YkzF is a small, uncharacterized protein from Bacillus subtilis. The site bound by the modelled antibody Fv was a helical surface mixing charged side chains, mostly acidic, with aliphatic and aromatic ones.

Target sequence: MRMSLIGERFTEEEQKLLLNILINHEYAIELLSSEINDIETGTKNVDGTTYKKLVTLYDRFRFEN

Starting Fv: VH: QVQLVQSGAEVKKPGASVKVSCKAFGYTFRAASIHWVRQAPGQGLEWVGWINTVTGEIRYAQKFQGRVTMTRDTSISTAYMELSRLRSDDTAVYYCARVDYSNPGGAAKYWGQGTMVTVSS VL: DIQMTQSPSSVSASVGDRVTIACQASQSIRSYLNWYQQRPGKAPQLLIYKASNLESGVPSRFSGSGSGTDFTLTINSLQPEDFATYYCQQTYSATFTFGGGTKLEIK

Predicted structure:
Amino acid sequence: MRMSLIGERFTEEEQKLLLNILINHEYAIELLSSEINDIETGTKNVDGTTYKKLVTLYDRFRFEN
Amino acid sequence: QVQLVQSGAEVKKPGASVKVSCKAFGYTFRAASIHWVRQAPGQGLEWVGWINTVTGEIRYAQKFQGRVTMTRDTSISTAYMELSRLRSDDTAVYYCARVDYSNPGGAAKYWGQGTMVTVSS
Amino acid sequence: DIQMTQSPSSVSASVGDRVTIACQASQSIRSYLNWYQQRPGKAPQLLIYKASNLESGVPSRFSGSGSGTDFTLTINSLQPEDFATYYCQQTYSATFTFGGGTKLEIK
């Protein structure tokens, strides 16, 4: 039995609702900044591709770009 | 700790271009944006733009769009600002400043010493 | 661009005084407002980030408050080294802007 993917666990409507809440709330920015800090201090390990994607995602959330 | 060291003062004639460098020393692993801020003599701070050290993405103040180019060379931890078609009112001290992405205010904690650019005929 | 209006443009005060500097944004910037101090001939130094957070090493006599469009920097018990120019900065937009500055002079 395979673990469910996030798309299988939540309906498309639920995914859109969650995303809309996050983009309209400063909490997402604070979470992204904290994740970036944890990676940079060595508390959390991710590959360089994931790190760059988090930096890009931060800019998109902050500046609606 | 990060230290930003800028290139030396420049004297230019109207119509010329100037390129200012900003080299980062210390712990430069962190994702950041490098900002350029100028200050004309006796005047306030004026934001020029930023470049993302990870992605190379840029944003310019509308006032400078078309005259400014920001670049970086990650191999030597150096950012550059080039301003073209200089005029006398571009005379200012040009600062670079570093904003780390792990700081959730977009605040510039680290500043270069400033580069005086004088534009006179 | 988001316009930042800073007031007063200058203030004259004595050591020991309480000084309040105001900064108003042309639209809501939530709490994306920073304060800098600049002494003559020096680069700006960060004082307050995200409206109310004191930067490391900054004396506790400095404080910031506000959200939305109206923000204040307060200096309690002014010291000789506090005579400088103060700038607010918004970072809500991708195109950052500074207030016009407030010069704090000794009376």
């Amino acid at each position: 039995m395979r673990m469910s993917l996030i798309g299988e666990r939540f309906t498309e409507e639920e995914q859109k609702l969650l995303l809309n809440i996050l983009i309209n709330h400063e909490y997402a920015i604070e979470l992204l900044s904290s994740e970036i800090n944890d990676i940079e201090t060595g508390t959390k390990n991710v590959d360089g591709t994931t790190y760059k994607k988090l930096v890009t995602l931060y800019d998109r959330f902050r500046f609606e770009n | 700790q990060v230290q930003l060291v800028q290139s030396g003062a420049e004297v230019k004639k109207p119509g010329a271009s100037v390129k200012v460098s900003c080299k980062a020393f210390g712990y430069t692993f962190r994702a950041a944006s490098i900002h350029w801020v100028r200050q004309a003599p006796g005047q306030g701070l004026e934001w020029v733009g930023w470049i993302n050290t990870v992605t190379g993405e840029i944003r310019y103040a509308q006032k400078f769009q078309g005259r400014v180019t920001m670049t970086r060379d990650t191999s030597i931890s150096t950012a550059y600002m080039e301003l073209s078609r200089l005029r006398s009112d571009d005379t200012a001290v040009y600062y670079c400043a570093r904003v780390d992405y792990s700081n959730p205010g977009g605040a510039a904690k680290y500043w270069g010493q400033g580069t005086m650019v004088t534009v006179s005929s | 661009d988001i316009q930042m209006t800073q007031s007063p443009s200058s203030v004259s005060a004595s050591v020991g005084d309480r000084v309040t500097i105001a900064c108003q944004a042309s639209q809501s910037i939530r709490s994306y407002l920073n304060w800098y101090q600049q002494r003559p001939g020096k680069a700006p130094q960060l004082l307050i980030y995200k409206a109310s957070n004191l930067e490391s090493g900054v004396p506790s006599r400095f404080s910031g408050s506000g959200s939305g469009t109206d923000f204040t920097l307060t200096i309690n018990s002014l010291q000789p080294e506090d005579f400088a120019t103060y700038y607010c900065q918004q970072t809500y937009s991708a195109t950052f802007t500074f207030g016009g500055g407030t010069k704090l002079e000794i009376k």

All structures and binding effects described here were computed, and none was measured. Numbering is sequential along each chain. HC and LC mark the antibody's heavy and light chains, and residues without either label belong to the target.

## Candidate 1: across the HC loops

Changing HC phenylalanine 29 to tyrosine, HC serine 33 to arginine, HC asparagine 52 to valine and HC asparagine 103 to histidine was predicted to improve binding. In CDR-H1, HC Ser33 had made no lasting contact, whereas the longer, cationic arginine formed a salt bridge with target Asp59 and lay against Phe63. HC Val52 gave up a hydrogen bond to Asp59, and HC Tyr29 and HC His103 only grazed the target. The arginine was the likeliest contributor, though it was not tested alone here. All four substitutions entered the working design.

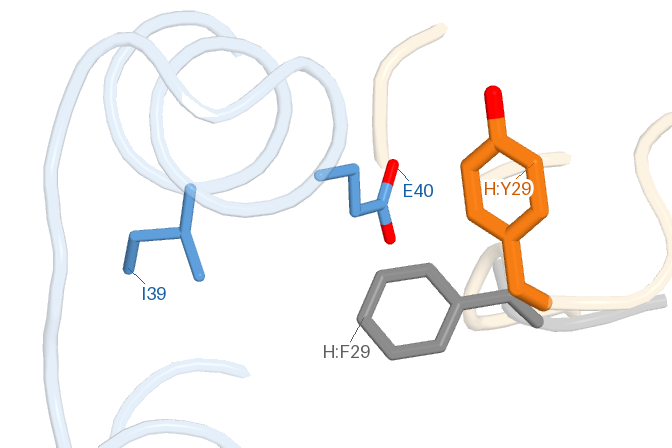
HC phenylalanine 29 to tyrosine beside Ile39 and Glu40, with the old side chain gray, the new one orange and target residues blue. In every panel, a dashed line is a polar contact in that particular model; the text goes by what most predictions agree on, which may be fewer bonds.

## Candidate 2: HC 33, 52, 54 and 101

HC arginine 33 to histidine, HC valine 52 to isoleucine, HC valine 54 to aspartate and HC tyrosine 101 to leucine together scored far below the working design. In CDR-H3, HC Tyr101 had rested against Ile36, Val55, Tyr58 and Asp59, with a hydrogen bond to Asp59 and a backbone one to target Ser33. Leucine, lacking the ring and hydroxyl, reached only Val55 and Tyr58. Meanwhile, histidine reduced the Asp59 salt bridge to a hydrogen bond, and HC Asp54 traded Val55 for Lys52. Losing the tyrosine probably cost the most.

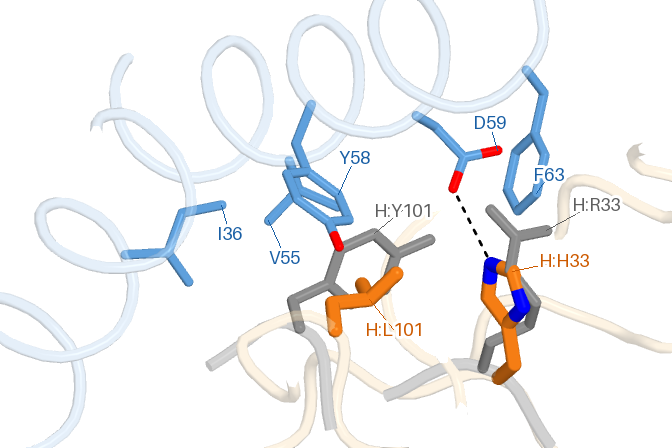
HC tyrosine 101 to leucine and HC arginine 33 to histidine, with Ile36, Val55, Tyr58, Asp59 and Phe63.

## Candidate 3: HC 29, 33, 105 and LC 30

Combining HC tyrosine 29 to phenylalanine, HC arginine 33 to isoleucine, HC glycine 105 to serine and LC arginine 30 to serine was expected to hurt. Isoleucine preserved the nonpolar contact with Phe63 but could not pair with Asp59. The other three positions had little or no contact before or after, which pointed to the missing salt bridge.

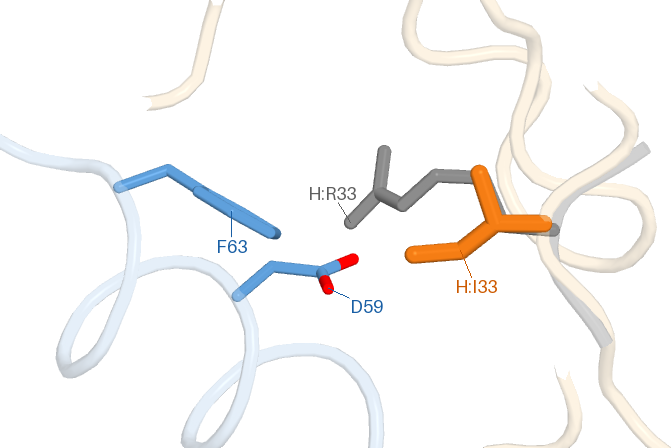
HC arginine 33 to isoleucine, with Asp59 and Phe63.

## Candidate 4: HC 103

On its own, HC histidine 103 to threonine scored slightly above the working design and was carried forward. Both side chains merely brushed target Ser33, and LC Thr91 lost a hydrogen bond to Arg62, so the contacts did not explain the small gain.

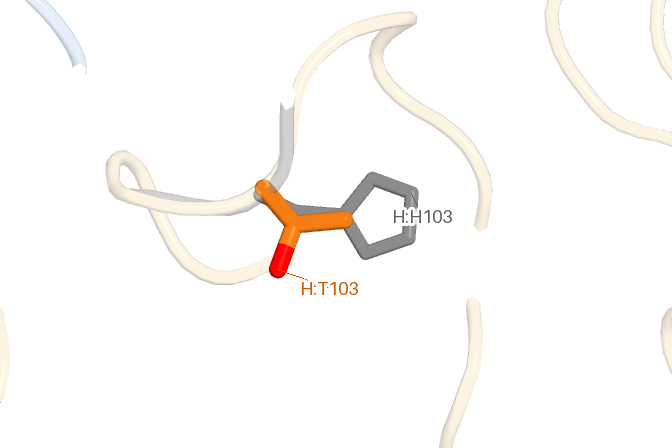
HC histidine 103 to threonine, with no target residue near enough to draw.

## Candidate 5: LC 32

Switching LC tyrosine 32 to glutamate, in CDR-L1, was computed to be unfavorable. The tyrosine had hydrogen-bonded to Glu26 and leaned on both Glu26 and Arg62. Glutamate gained a salt bridge with Arg62, but the Glu26 contacts disappeared, including its salt bridge with LC Lys50. One new charge pair apparently could not make up for removing the ring and placing an acid near Glu26.

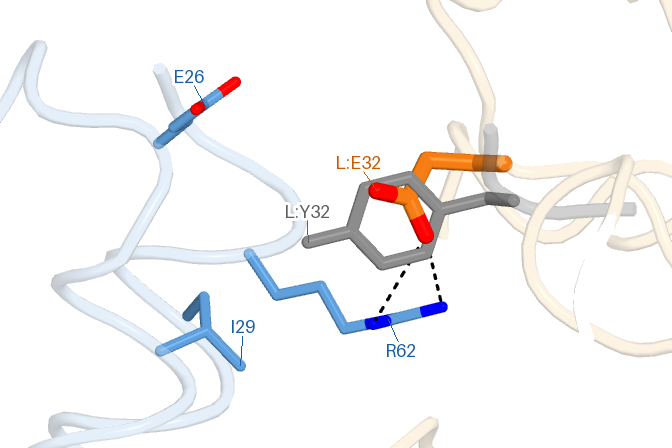
LC tyrosine 32 to glutamate, with Glu26, Ile29 and Arg62.

## Candidate 6: HC 101, 106 and LC 50, 93

HC tyrosine 101 to asparagine, HC glycine 106 to glutamine, LC lysine 50 to histidine and LC serine 93 to leucine were jointly predicted to impair binding severely. The complex could not be modelled reliably, leaving the new contacts unknown. Removing both the tyrosine's broad footprint and the lysine's salt bridge with Glu26 was a plausible cause.

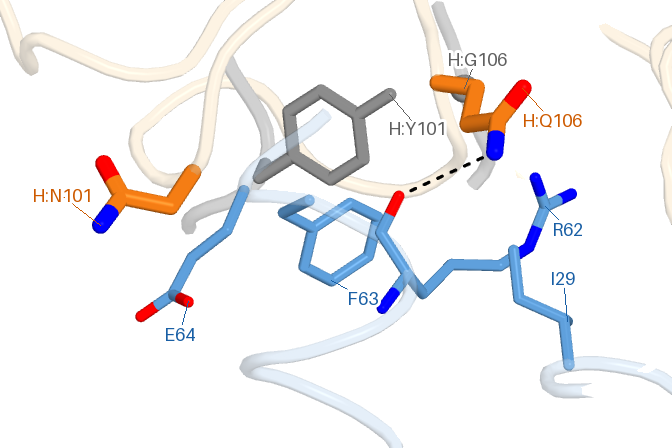
HC tyrosine 101 to asparagine and HC glycine 106 to glutamine near Ile29, Arg62, Phe63 and Glu64, with the old binder overlaid on the new pose.

## Candidate 7: HC 33, 105 and LC 32, 50

With HC arginine 33 to histidine, HC glycine 105 to glutamate, LC tyrosine 32 to histidine and LC lysine 50 to arginine, predicted binding was about unchanged, and the working design stayed as it was. HC His33 retained Phe63 and held Asp59 by a hydrogen bond in place of the salt bridge, while LC His32 made only faint contact. In return, LC Arg50 paired with both Glu26 and Glu30, and HC Glu105 paired with Arg62, albeit close to the like charge of Glu26. Gains and losses may have cancelled.

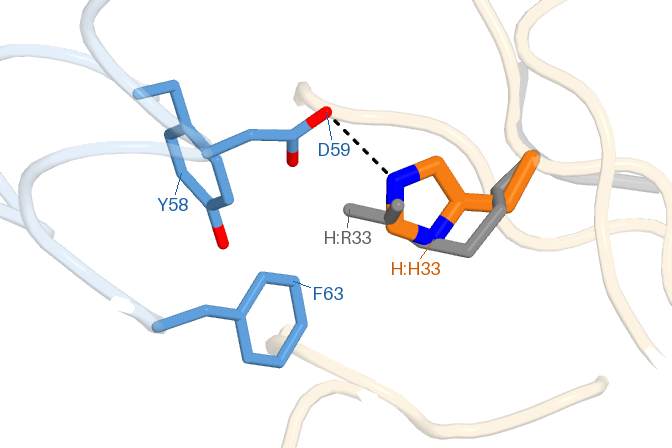
HC arginine 33 to histidine, with Tyr58, Asp59 and Phe63.

## Candidate 8: HC 33 and 103

The pairing of HC arginine 33 to isoleucine with HC threonine 103 to histidine was inferior by the score. Isoleucine again kept Phe63 and lost Asp59. The histidine, still only skimming target Ser33, reversed a substitution of slight predicted benefit, so the isoleucine seemed the larger problem.

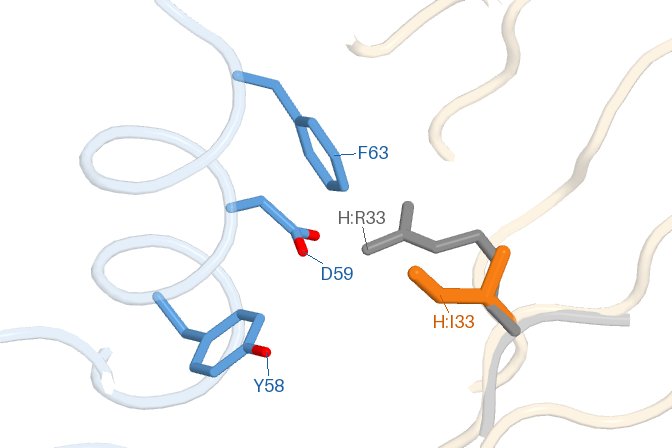
HC arginine 33 to isoleucine, with Tyr58, Asp59 and Phe63.

## Candidate 9: HC 106 and LC 91

HC glycine 106 to aspartate plus LC threonine 91 to aspartate was expected to help, and both joined the working design. Where glycine had hardly reached Arg62, HC Asp106 formed a salt bridge with it. LC Asp91, in CDR-L3, maintained the threonine's backbone hydrogen bond to the same arginine. Nearby, HC Pro104 settled against Glu30 and HC Gly105 gained a backbone hydrogen bond to Tyr58. Negative charge here probably suited Arg62, which now also had HC Arg33 close by, but neither aspartate was added alone.

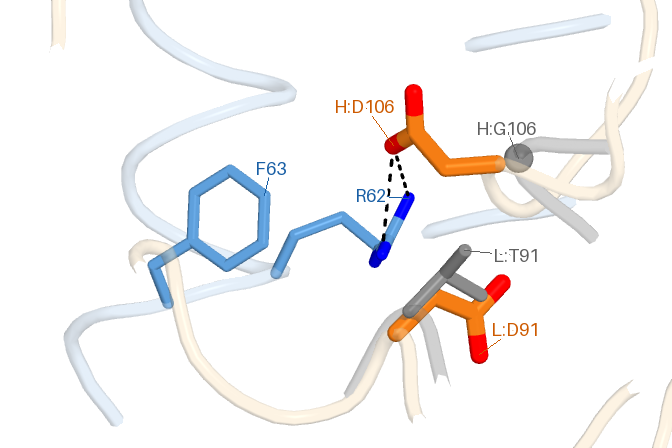
LC threonine 91 to aspartate and HC glycine 106 to aspartate, with Arg62 and Phe63.

## Candidate 10: HC 33 and LC 50

Taking HC arginine 33 to isoleucine and LC lysine 50 to glutamine was computed to be strongly unfavorable. The old side chains had formed salt bridges with Asp59 and Glu26, respectively, which neutral replacements could not supply. No trustworthy pose emerged, so blaming the double loss remained an inference.

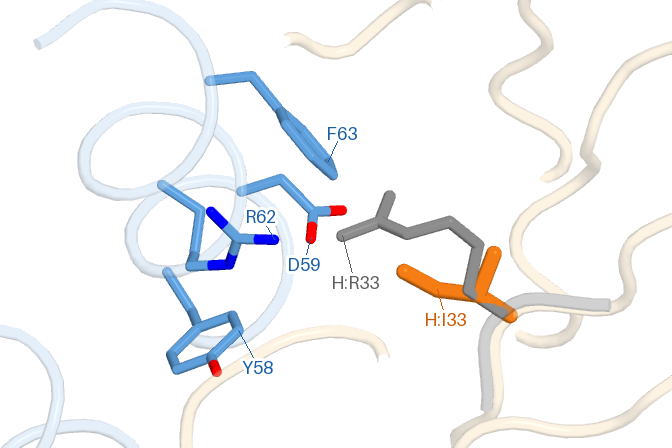
HC arginine 33 to isoleucine, with Tyr58, Asp59, Arg62 and Phe63.

## Candidate 11: HC 50, 101, 105 and LC 92

A candidate carrying HC tryptophan 50 to valine, HC tyrosine 101 to isoleucine, HC glycine 105 to glutamine and LC tyrosine 92 to leucine scored far below the working design. Of HC Tyr101's partners, isoleucine kept only Tyr58. HC Gln105 lost the glycine's backbone hydrogen bond, and HC Val50 lost the tryptophan's marginal contacts. LC Leu92 gained a backbone hydrogen bond to Arg62, which seemingly could not offset the losses in CDR-H3.

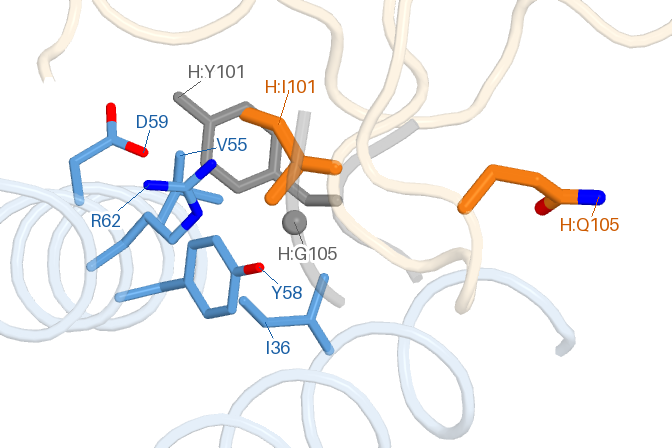
HC tyrosine 101 to isoleucine and HC glycine 105 to glutamine, with Ile36, Val55, Tyr58, Asp59 and Arg62.

## Candidate 12: HC 33 and 106

HC arginine 33 to isoleucine, this time with HC aspartate 106 to serine, was predicted to impair binding. The like-charge encounter with Arg62 vanished, and serine found a hydrogen bond to Tyr58. However, the salt bridges to Asp59 and Arg62 were both gone, and presumably they had mattered more.

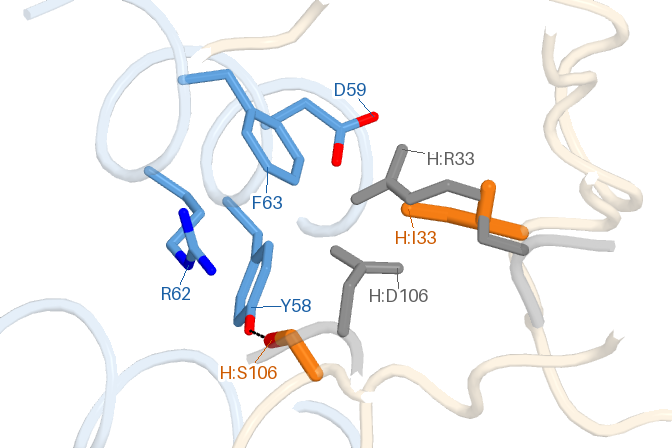
HC arginine 33 to isoleucine and HC aspartate 106 to serine, with Tyr58, Asp59, Arg62 and Phe63.

## Candidate 13: HC 33

The single substitution of HC arginine 33 to valine was expected to hurt. The short, neutral valine held neither Asp59 nor Phe63. This isolated the position and suggested that those contacts outweighed any repulsion between the arginine and target Arg62.

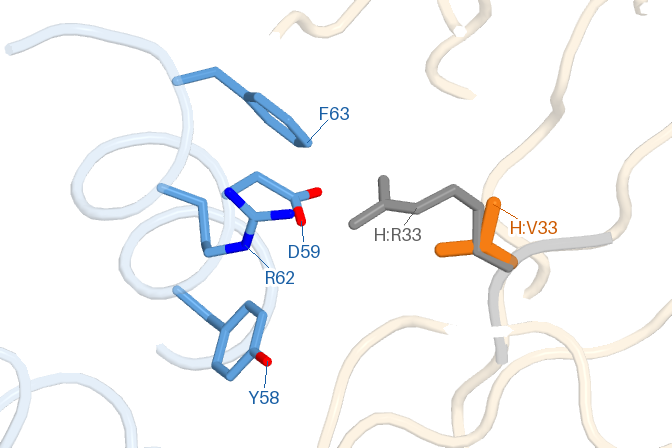
HC arginine 33 to valine, with Tyr58, Asp59, Arg62 and Phe63.

## Candidate 14: HC 30 and LC 91

Together, HC arginine 30 to lysine and LC aspartate 91 to glutamine were inferior by the score. Lysine still lay against Glu40 but lost the salt bridge to it and the hydrogen bond to Asn37, perhaps because spanning both required arginine's broad guanidinium group. LC Gln91 kept the backbone hydrogen bond to Arg62 and added contact with Phe63, but removed a negative charge. Either substitution could have been responsible.

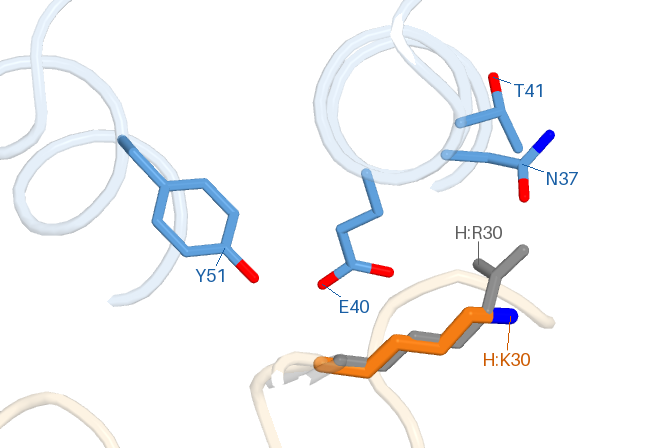
HC arginine 30 to lysine, with Asn37, Glu40, Thr41 and Tyr51.

## What the predictions favored

Candidate 9 was the best design overall, combining its own substitutions with those of candidates 1 and 4. It scored far above the starting Fv, and its interface was predicted with moderate confidence.

Final Fv: VH: QVQLVQSGAEVKKPGASVKVSCKAFGYTYRAARIHWVRQAPGQGLEWVGWIVTVTGEIRYAQKFQGRVTMTRDTSISTAYMELSRLRSDDTAVYYCARVDYSTPGDAAKYWGQGTMVTVSS VL: DIQMTQSPSSVSASVGDRVTIACQASQSIRSYLNWYQQRPGKAPQLLIYKASNLESGVPSRFSGSGSGTDFTLTINSLQPEDFATYYCQQDYSATFTFGGGTKLEIK

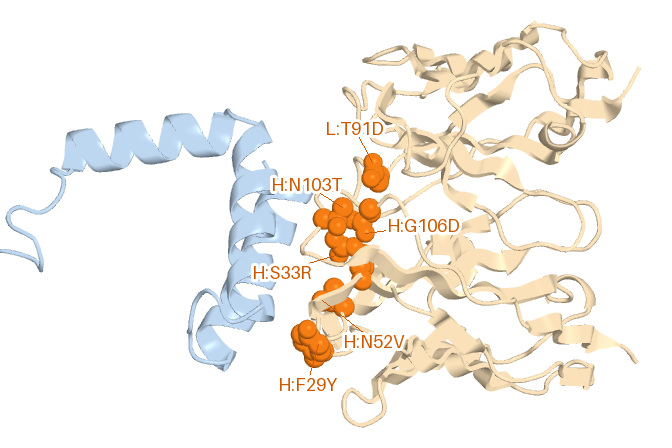
The whole final complex, with the target pale blue, the binder pale orange and side chains that differ from the start as orange spheres.

The predictions favored a central aromatic residue surrounded by matched charges. At the center, HC Tyr101 covered Ile36, Val55 and Tyr58 and hydrogen-bonded to Asp59. Around it, the preferred arrangement had HC Arg33 for Asp59 and Phe63, HC Arg30 for Asn37 and Glu40, a basic residue at LC 50 for Glu26, and aspartates at HC 106 and LC 91 near Arg62. Nonpolar LC Ala94 and LC Phe96 also met Phe63, though they were never varied.

Every candidate that replaced HC Tyr101 with a smaller residue scored far lower, although always alongside other substitutions. The predictions also argued against aliphatic residues at HC 33, especially with a neutral LC 50, and against trading LC Tyr32 for glutamate, even though that created a salt bridge.